Binder substitutions against a putative addiction module antidote protein

The target was a putative addiction module antidote protein from Cupriavidus.

Target sequence: MTAKPRIFDVADHLKTDRQMALYLEACLEEQDPELVIAALGDIVRAKGLRDVAVRAGLSVDALGKVLNTKSAADFATVLRIVAALGLRLHAIPATVHGKTGPPPSRNGPLKSASACIPEA

Starting minibinder sequence: QSLSEMLEERINTLRGKAWLRILVKLIGDPQMIKDFKATRFNVLDDVFRFMVKHADLFKEYDKKVEAQ

Structure prediction before any mutation:
């Protein structure tokens, strides 16, 4: 039982590489560069700023500046940060199978209103 | 309200939307998300309260999948 609500901080909920990849993918789907930079900052906080900076070949100050601009960051630097986080980007067409949306339902109406999202 | 505060609120709204996409993938019930939008449309605090309430499903679901 929680005593009172806290300000939501996504980094508190990112514990595994899989969770971090899902979060970045969901943010990329919004197609908003400011959100993408904010999301990278959230993931960097979850993994540790100093460790990520070393892996990216950046000083802590340089990484912090990139993450604090919240505007257009150099894309090459974004890719270095993504790689330093242990993530890879994939490009997929916006119109998968000719239409965008959730996977098709195989059985029509869902049993207990469950969506047809595959289990991992 | 300053420009910086307006931009932060916008980004937090988009964070909420991204988190809802994750919950739909993990829970498999997009009707729950539609019901949320229909009854609590618009405010950032409501999105964050919803996400906090359901964020632990994200962690527990991941653990259950790994245990299989």

All structures and outcomes described here were computed rather than measured, and remain unverified predictions.

Step 1. The first variant combined Arg21 to Lys and Lys25 to Glu in binder helix 1 with Leu44 to Met in helix 3, and its predicted binding was far stronger than the starting design's. The pose shifted, and Met44 reached target Phe8, where leucine had made no lasting contact. Lys21 kept the salt bridge to target Glu29 but not Glu30, while position 25 stopped grazing the target. The added hydrophobic contact may have helped, although no substitution was isolated. This variant became the incumbent.

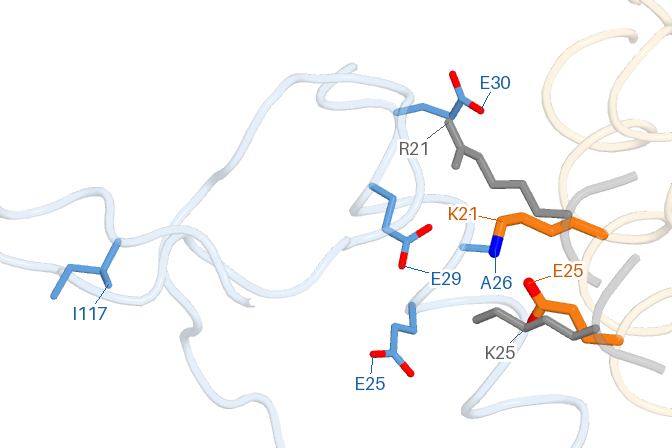
Arg21 to Lys and Lys25 to Glu near target Ala26, Glu29 and Glu30, with old side chains gray, new ones orange and target residues blue. Only one of the repeated predictions is pictured each time, with dashes for its possible hydrogen bonds; some don't hold up in repeat predictions, and the text doesn't count them.

Step 2. Next came Glu5 to Tyr in helix 1 and Met44 to Trp, which tended to leave modelled binding alone. Position 5 engaged the target in neither form, and tryptophan lay against target Phe8 as methionine had, suggesting that extra bulk added little. The incumbent stood.

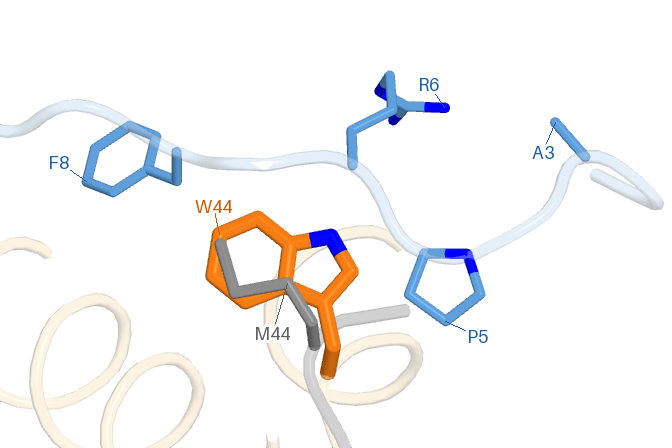
Met44 to Trp near target Pro5, Arg6 and Phe8.

Step 3. Introducing Arg10 to Ala and Arg15 to Val into helix 1 greatly decreased predicted affinity. The arginines had formed salt bridges with target Asp32 and Asp42, respectively, and the variant could not be placed reliably. Losing both charge pairs was a plausible cause, and the substitutions were discarded.

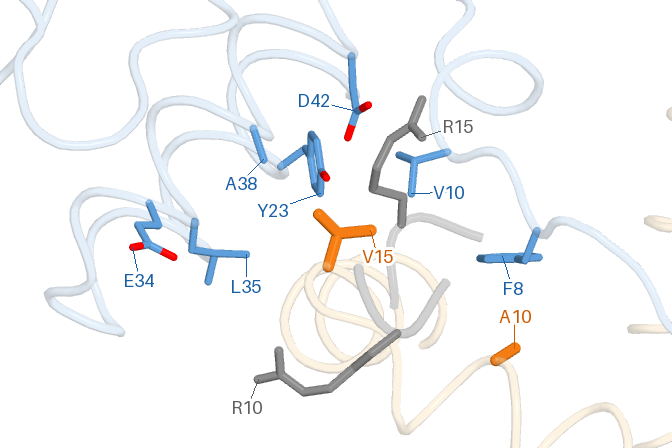
Arg15 to Val and Arg10 to Ala near target Glu34, Leu35, Ala38 and Asp42.

Step 4. For Leu26 to Asn in helix 1 with Glu66 to Arg in helix 3, the computed verdict was strongly unfavorable. Leu26 had rested on target Leu22, whereas the polar asparagine only brushed target Arg18. The charge reversal at position 66 removed a salt bridge to target Lys15, and the binder moved. Either loss could have contributed, and neither substitution was kept.

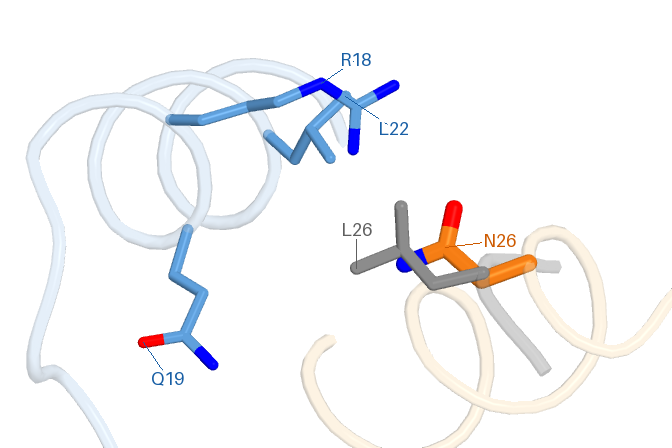
Leu26 to Asn near target Arg18, Gln19 and Leu22.

Step 5. In short, the prediction for Gly16 to Val in helix 1 was worse binding. Glycine had made no stable contact and valine scarcely reached target Val10, while binder Lys17 lost its salt bridge to target Glu30. The branched side chain may have disturbed the seating of the helix, and glycine was retained.

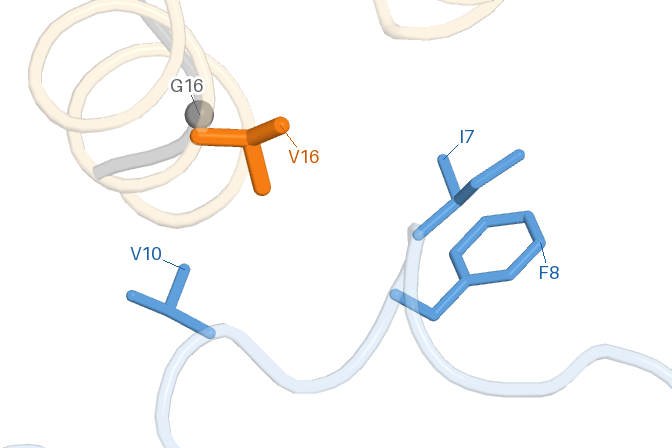
Gly16 to Val near target Ile7, Phe8 and Val10.

Step 6. The variant assessed here carried Leu7 to Lys and Leu26 to Glu, both in helix 1, and its predicted binding was stronger than the incumbent's. Position 26 exchanged packing on target Leu22 for a salt bridge to target Arg18, and position 7, previously free, lightly touched target Glu34. Both new charges complemented their surroundings, so either could have helped. Both were carried forward.

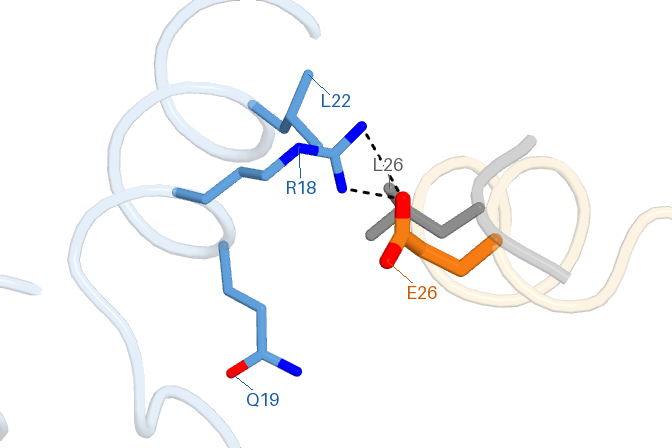
Leu26 to Glu near target Arg18, Gln19 and Leu22.

Step 7. Ala18 to His, in helix 1, tended to worsen modelled binding. Histidine preserved alanine's contacts with target Tyr23 and Ala26, reached target Cys27 and hydrogen-bonded to target Glu30. However, binder Trp19 lost target Leu14, and binder Lys21 lost its bridge to target Glu29. The larger residue apparently gained contacts at its neighbors' expense, and alanine stayed.

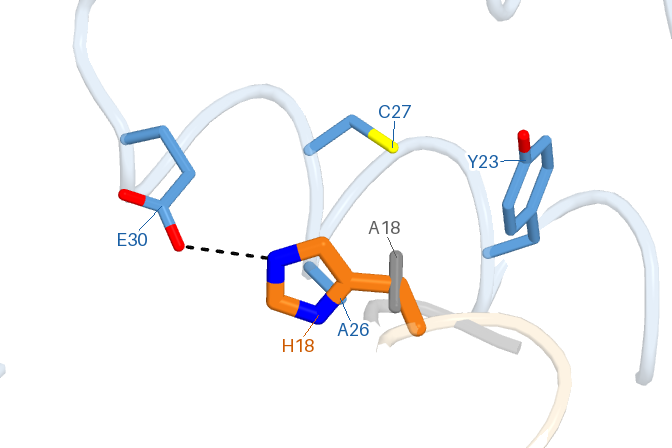
Ala18 to His near target Tyr23, Ala26, Cys27 and Glu30.

Step 8. Introducing Ile11 to Ala in helix 1, with Met44 to Val and Phe48 to Asp in helix 3, sharply decreased predicted affinity. Ile11 had covered target Glu34 and Leu35, and the other two had lain against target Phe8. In the altered pose, alanine and valine made only marginal contact and aspartate none that persisted. Stripping hydrophobic surface from both patches probably explained the decline, and the incumbent remained.

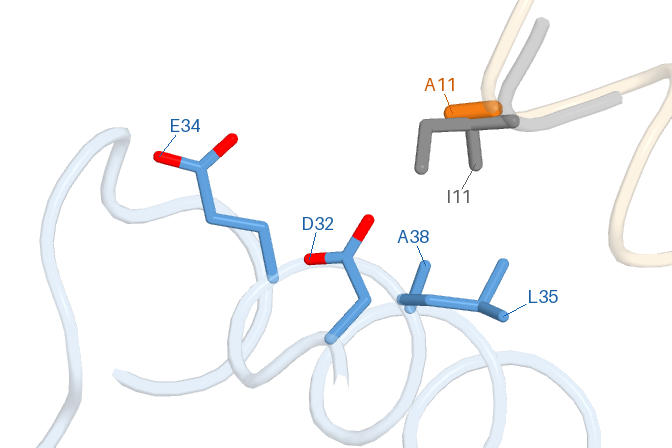
Ile11 to Ala near target Glu34, Leu35 and Ala38.

Step 9. For Arg15 to Trp with Lys17 to Arg, both in helix 1, the computed verdict was strongly unfavorable. The original residues had paired with target Asp42 and Glu30, respectively, but the variant had no dependable pose from which to read new contacts. Because tryptophan removed a charge and arginine conserved one, position 15 was the likelier cause. Neither substitution was adopted.

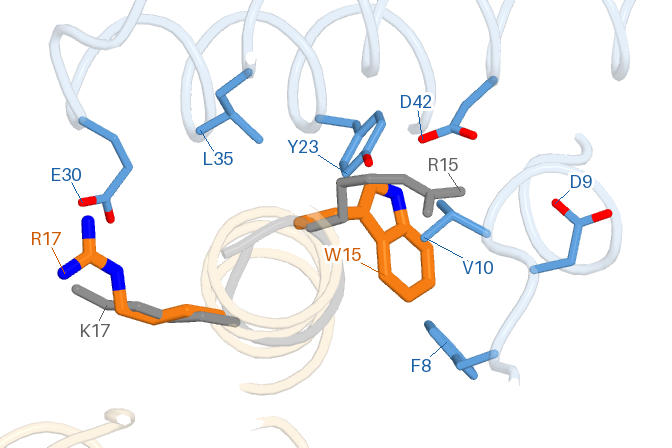
Arg15 to Trp and Lys17 to Arg, laid onto the earlier design's pose, near target Glu30, Leu35 and Asp42.

Step 10. Put briefly, Ile22 to Met in helix 1 was expected to bind better. Isoleucine had touched target Leu22 and Tyr23, whereas methionine lay on target Gln19 and Leu22. Nearby, binder Arg15, Ala18 and Trp19 gained packing on target Leu35, Cys27 and Tyr23, respectively, although Trp19 lost target Leu14. The flexible, unbranched chain may have let the helix settle more closely. Met22 joined the incumbent.

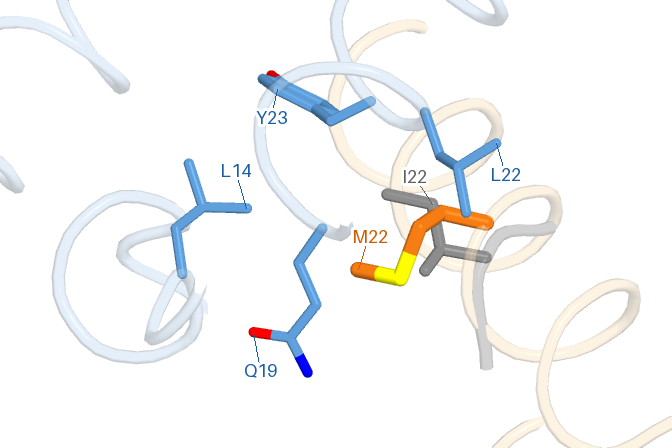
Ile22 to Met near target Leu14, Gln19, Leu22 and Tyr23.

Step 11. This step assessed Met22 to Gln with Phe48 to Trp, and predicted binding was weaker than the incumbent's. Glutamine lay against target Leu22 and Tyr23, placing a polar amide on a largely nonpolar surface. Tryptophan gave up phenylalanine's packing on target Ile7 and Phe8 and merely skimmed target Arg6. Either change could have been costly, and both were dropped.

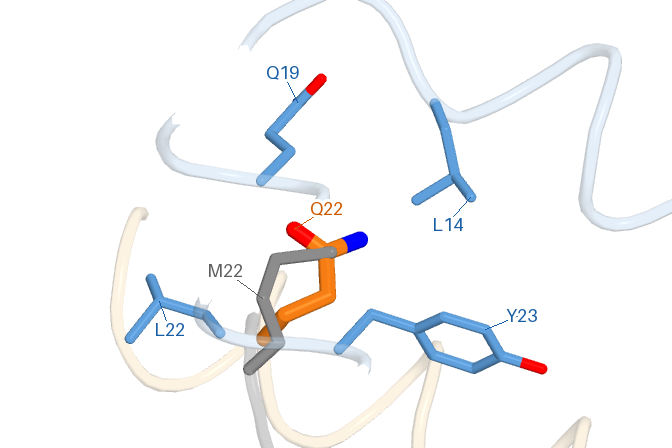
Met22 to Gln near target Leu14, Gln19, Leu22 and Tyr23.

Step 12. Leu14 to Lys in helix 1, together with Glu66 to His, tended to worsen modelled binding. Lys14 kept contact with target Leu35 and added a salt bridge to target Asp32, while the previously idle position 66 hydrogen-bonded to target Lys15. Binder Lys17 lost its packing on target Glu30, but the contacts did not clearly explain the result. The incumbent was unchanged.

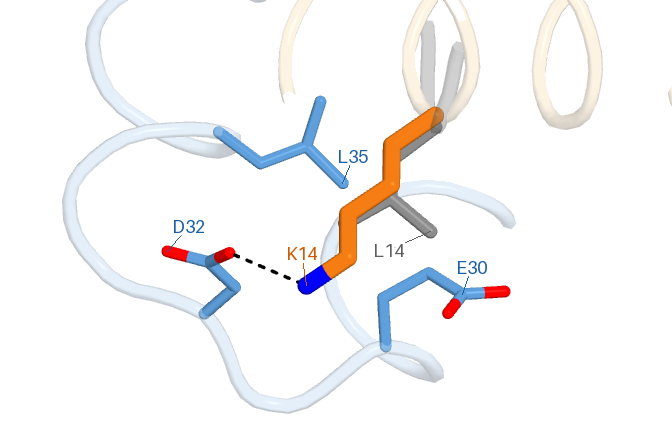
Leu14 to Lys near target Glu30, Asp32 and Leu35.

Step 13. Introducing Met6 to Ile and Trp19 to Phe in helix 1, with Asp45 to Glu in helix 3, left predicted affinity about the same. Phenylalanine reproduced tryptophan's contacts with target Phe8, Val10, His13 and Tyr23 and added target Leu14, suggesting that either aromatic ring could serve. Neither Ile6 nor Glu45 held a contact with the target. The variant was not carried forward.

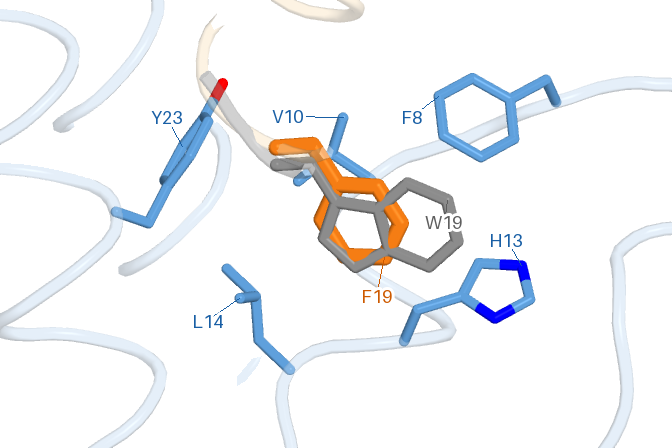
Trp19 to Phe near target Phe8, Val10, His13, Leu14 and Tyr23.

Step 14. For Glu26 to Leu, paired with Val52 to Asp in helix 3, the computed verdict was favorable. Leucine surrendered the salt bridge to target Arg18 but packed across target Arg18, Gln19 and Leu22. Asp52 paired with target Arg6, where valine had lacked a partner. Binder Trp19 also gained a hydrogen bond to the backbone of target His13, and binder Met22 reached target Leu14 and Tyr23. The new charge pair and fuller packing could not be credited separately, and both substitutions entered the incumbent.

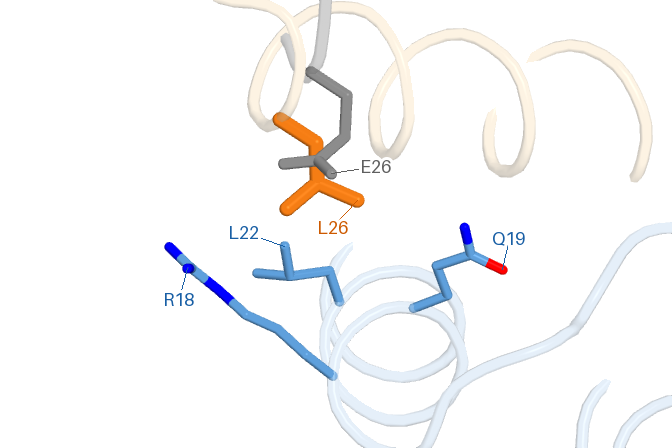
Glu26 to Leu near target Arg18, Gln19 and Leu22.

Step 15. In brief, Leu14 to Val with Leu26 to Tyr was predicted to bind much worse. Valine retained leucine's contacts with target Glu30 and Leu35, but tyrosine kept only target Arg18, losing Gln19 and Leu22. The binder was repositioned, and its Met22 parted from target Leu14. The bulky ring may have fitted poorly, though valine's low helix propensity could also have mattered. Both substitutions were set aside.

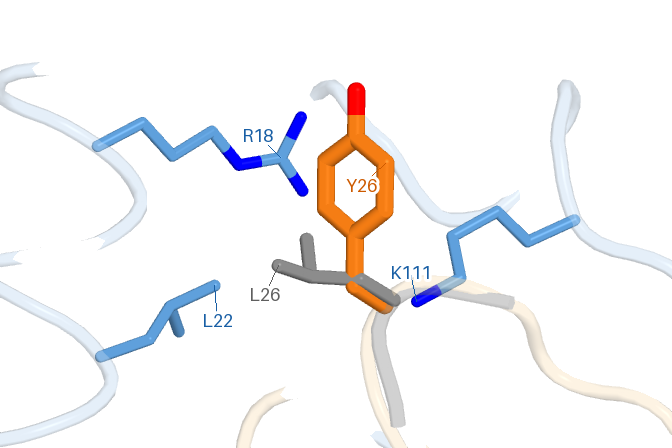
Leu26 to Tyr near target Arg18, Leu22 and Lys111, with the old binder laid onto the new pose.

Step 16. The variant assessed next combined Arg10 to Ala, Leu14 to Ile and Phe48 to Glu, and its predicted binding was far weaker than the incumbent's. Isoleucine preserved leucine's contacts, but Ala10 could not bridge to target Asp32, and Glu48 abandoned target Arg6 and Phe8. Binder Ile11 and Met51 also lost their packing. The contacts pointed toward positions 10 and 48 without distinguishing between them, and the incumbent stood.

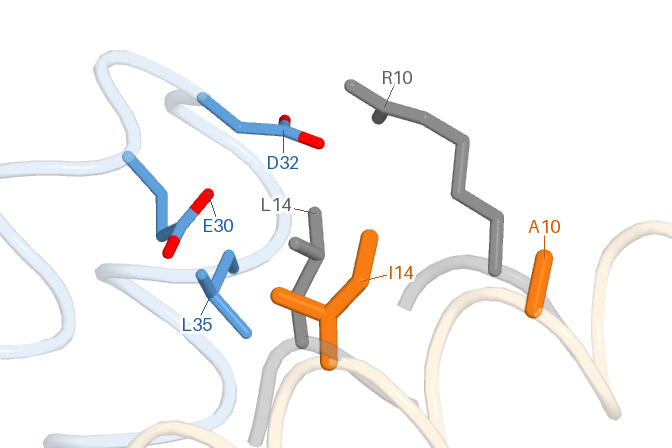
Leu14 to Ile and Arg10 to Ala near target Glu30, Asp32 and Leu35.

Step 17. Ala18 to Leu, combined with Met44 to Leu, tended to worsen modelled binding. Leu44 still met target Phe8, while Leu18 left target Tyr23 and extended to target Glu30 and Leu35. Binder Ile11, Lys17 and Lys21 lost interactions with target Glu34, Glu30 and Ala26, respectively. As with histidine, this suggested crowding at position 18, although position 44 may have contributed. Neither substitution was kept.

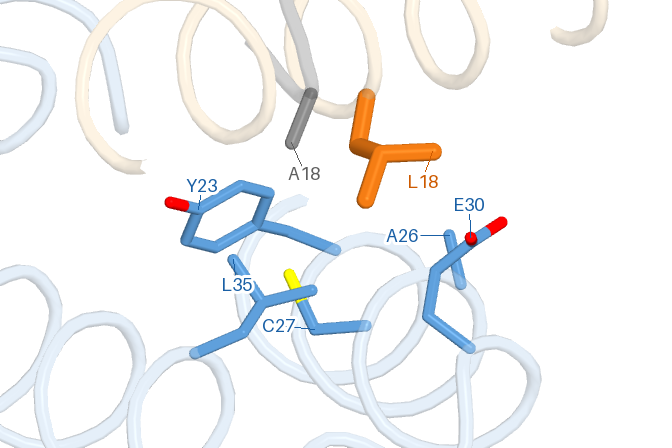
Ala18 to Leu near target Tyr23, Ala26, Cys27, Glu30 and Leu35.

The highest-ranked design was that of step 14, predicted to bind far better than the start. It carried Leu7 to Lys, Arg21 to Lys, Ile22 to Met, Lys25 to Glu, Leu44 to Met and Val52 to Asp, and its interface was modelled with confidence.

Final sequence: QSLSEMKEERINTLRGKAWLKMLVELIGDPQMIKDFKATRFNVMDDVFRFMDKHADLFKEYDKKVEAQ

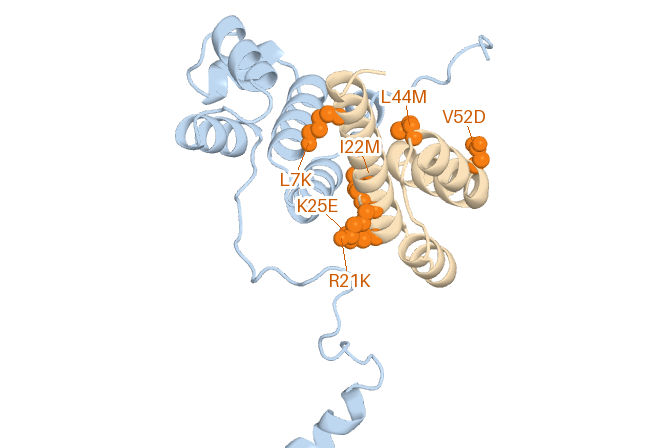
The whole final complex, with the target pale blue, the binder pale orange and side chains that differ from the start as orange spheres.

The predictions favored a binder whose helix 1 combined a hydrophobic face with positive charges. Binder Ile11 and Leu14 covered target Leu35, a small Ala18 fitted against target Tyr23, Ala26 and Cys27, and an aromatic residue at position 19 met target Phe8, Val10 and His13. Methionine was preferred at position 22, beside target Leu22, while position 26 accommodated leucine or glutamate. Binder Arg10, Arg15, Lys17 and Lys21 paired with target Asp32, Asp42, Glu30 and Glu29, respectively. On helix 3, the favored arrangement placed hydrophobic Met44, Phe48 and Met51 around target Phe8, and acidic Asp52 opposite target Arg6.

The predictions argued against enlarging binder Gly16 or Ala18. On the less direct evidence of combined substitutions, they also disfavored removing Arg10 or Arg15, shortening Ile11, replacing Leu14 or Phe48, and placing asparagine or tyrosine at position 26. Added contacts tended not to pay when they displaced those already holding the helix against the target.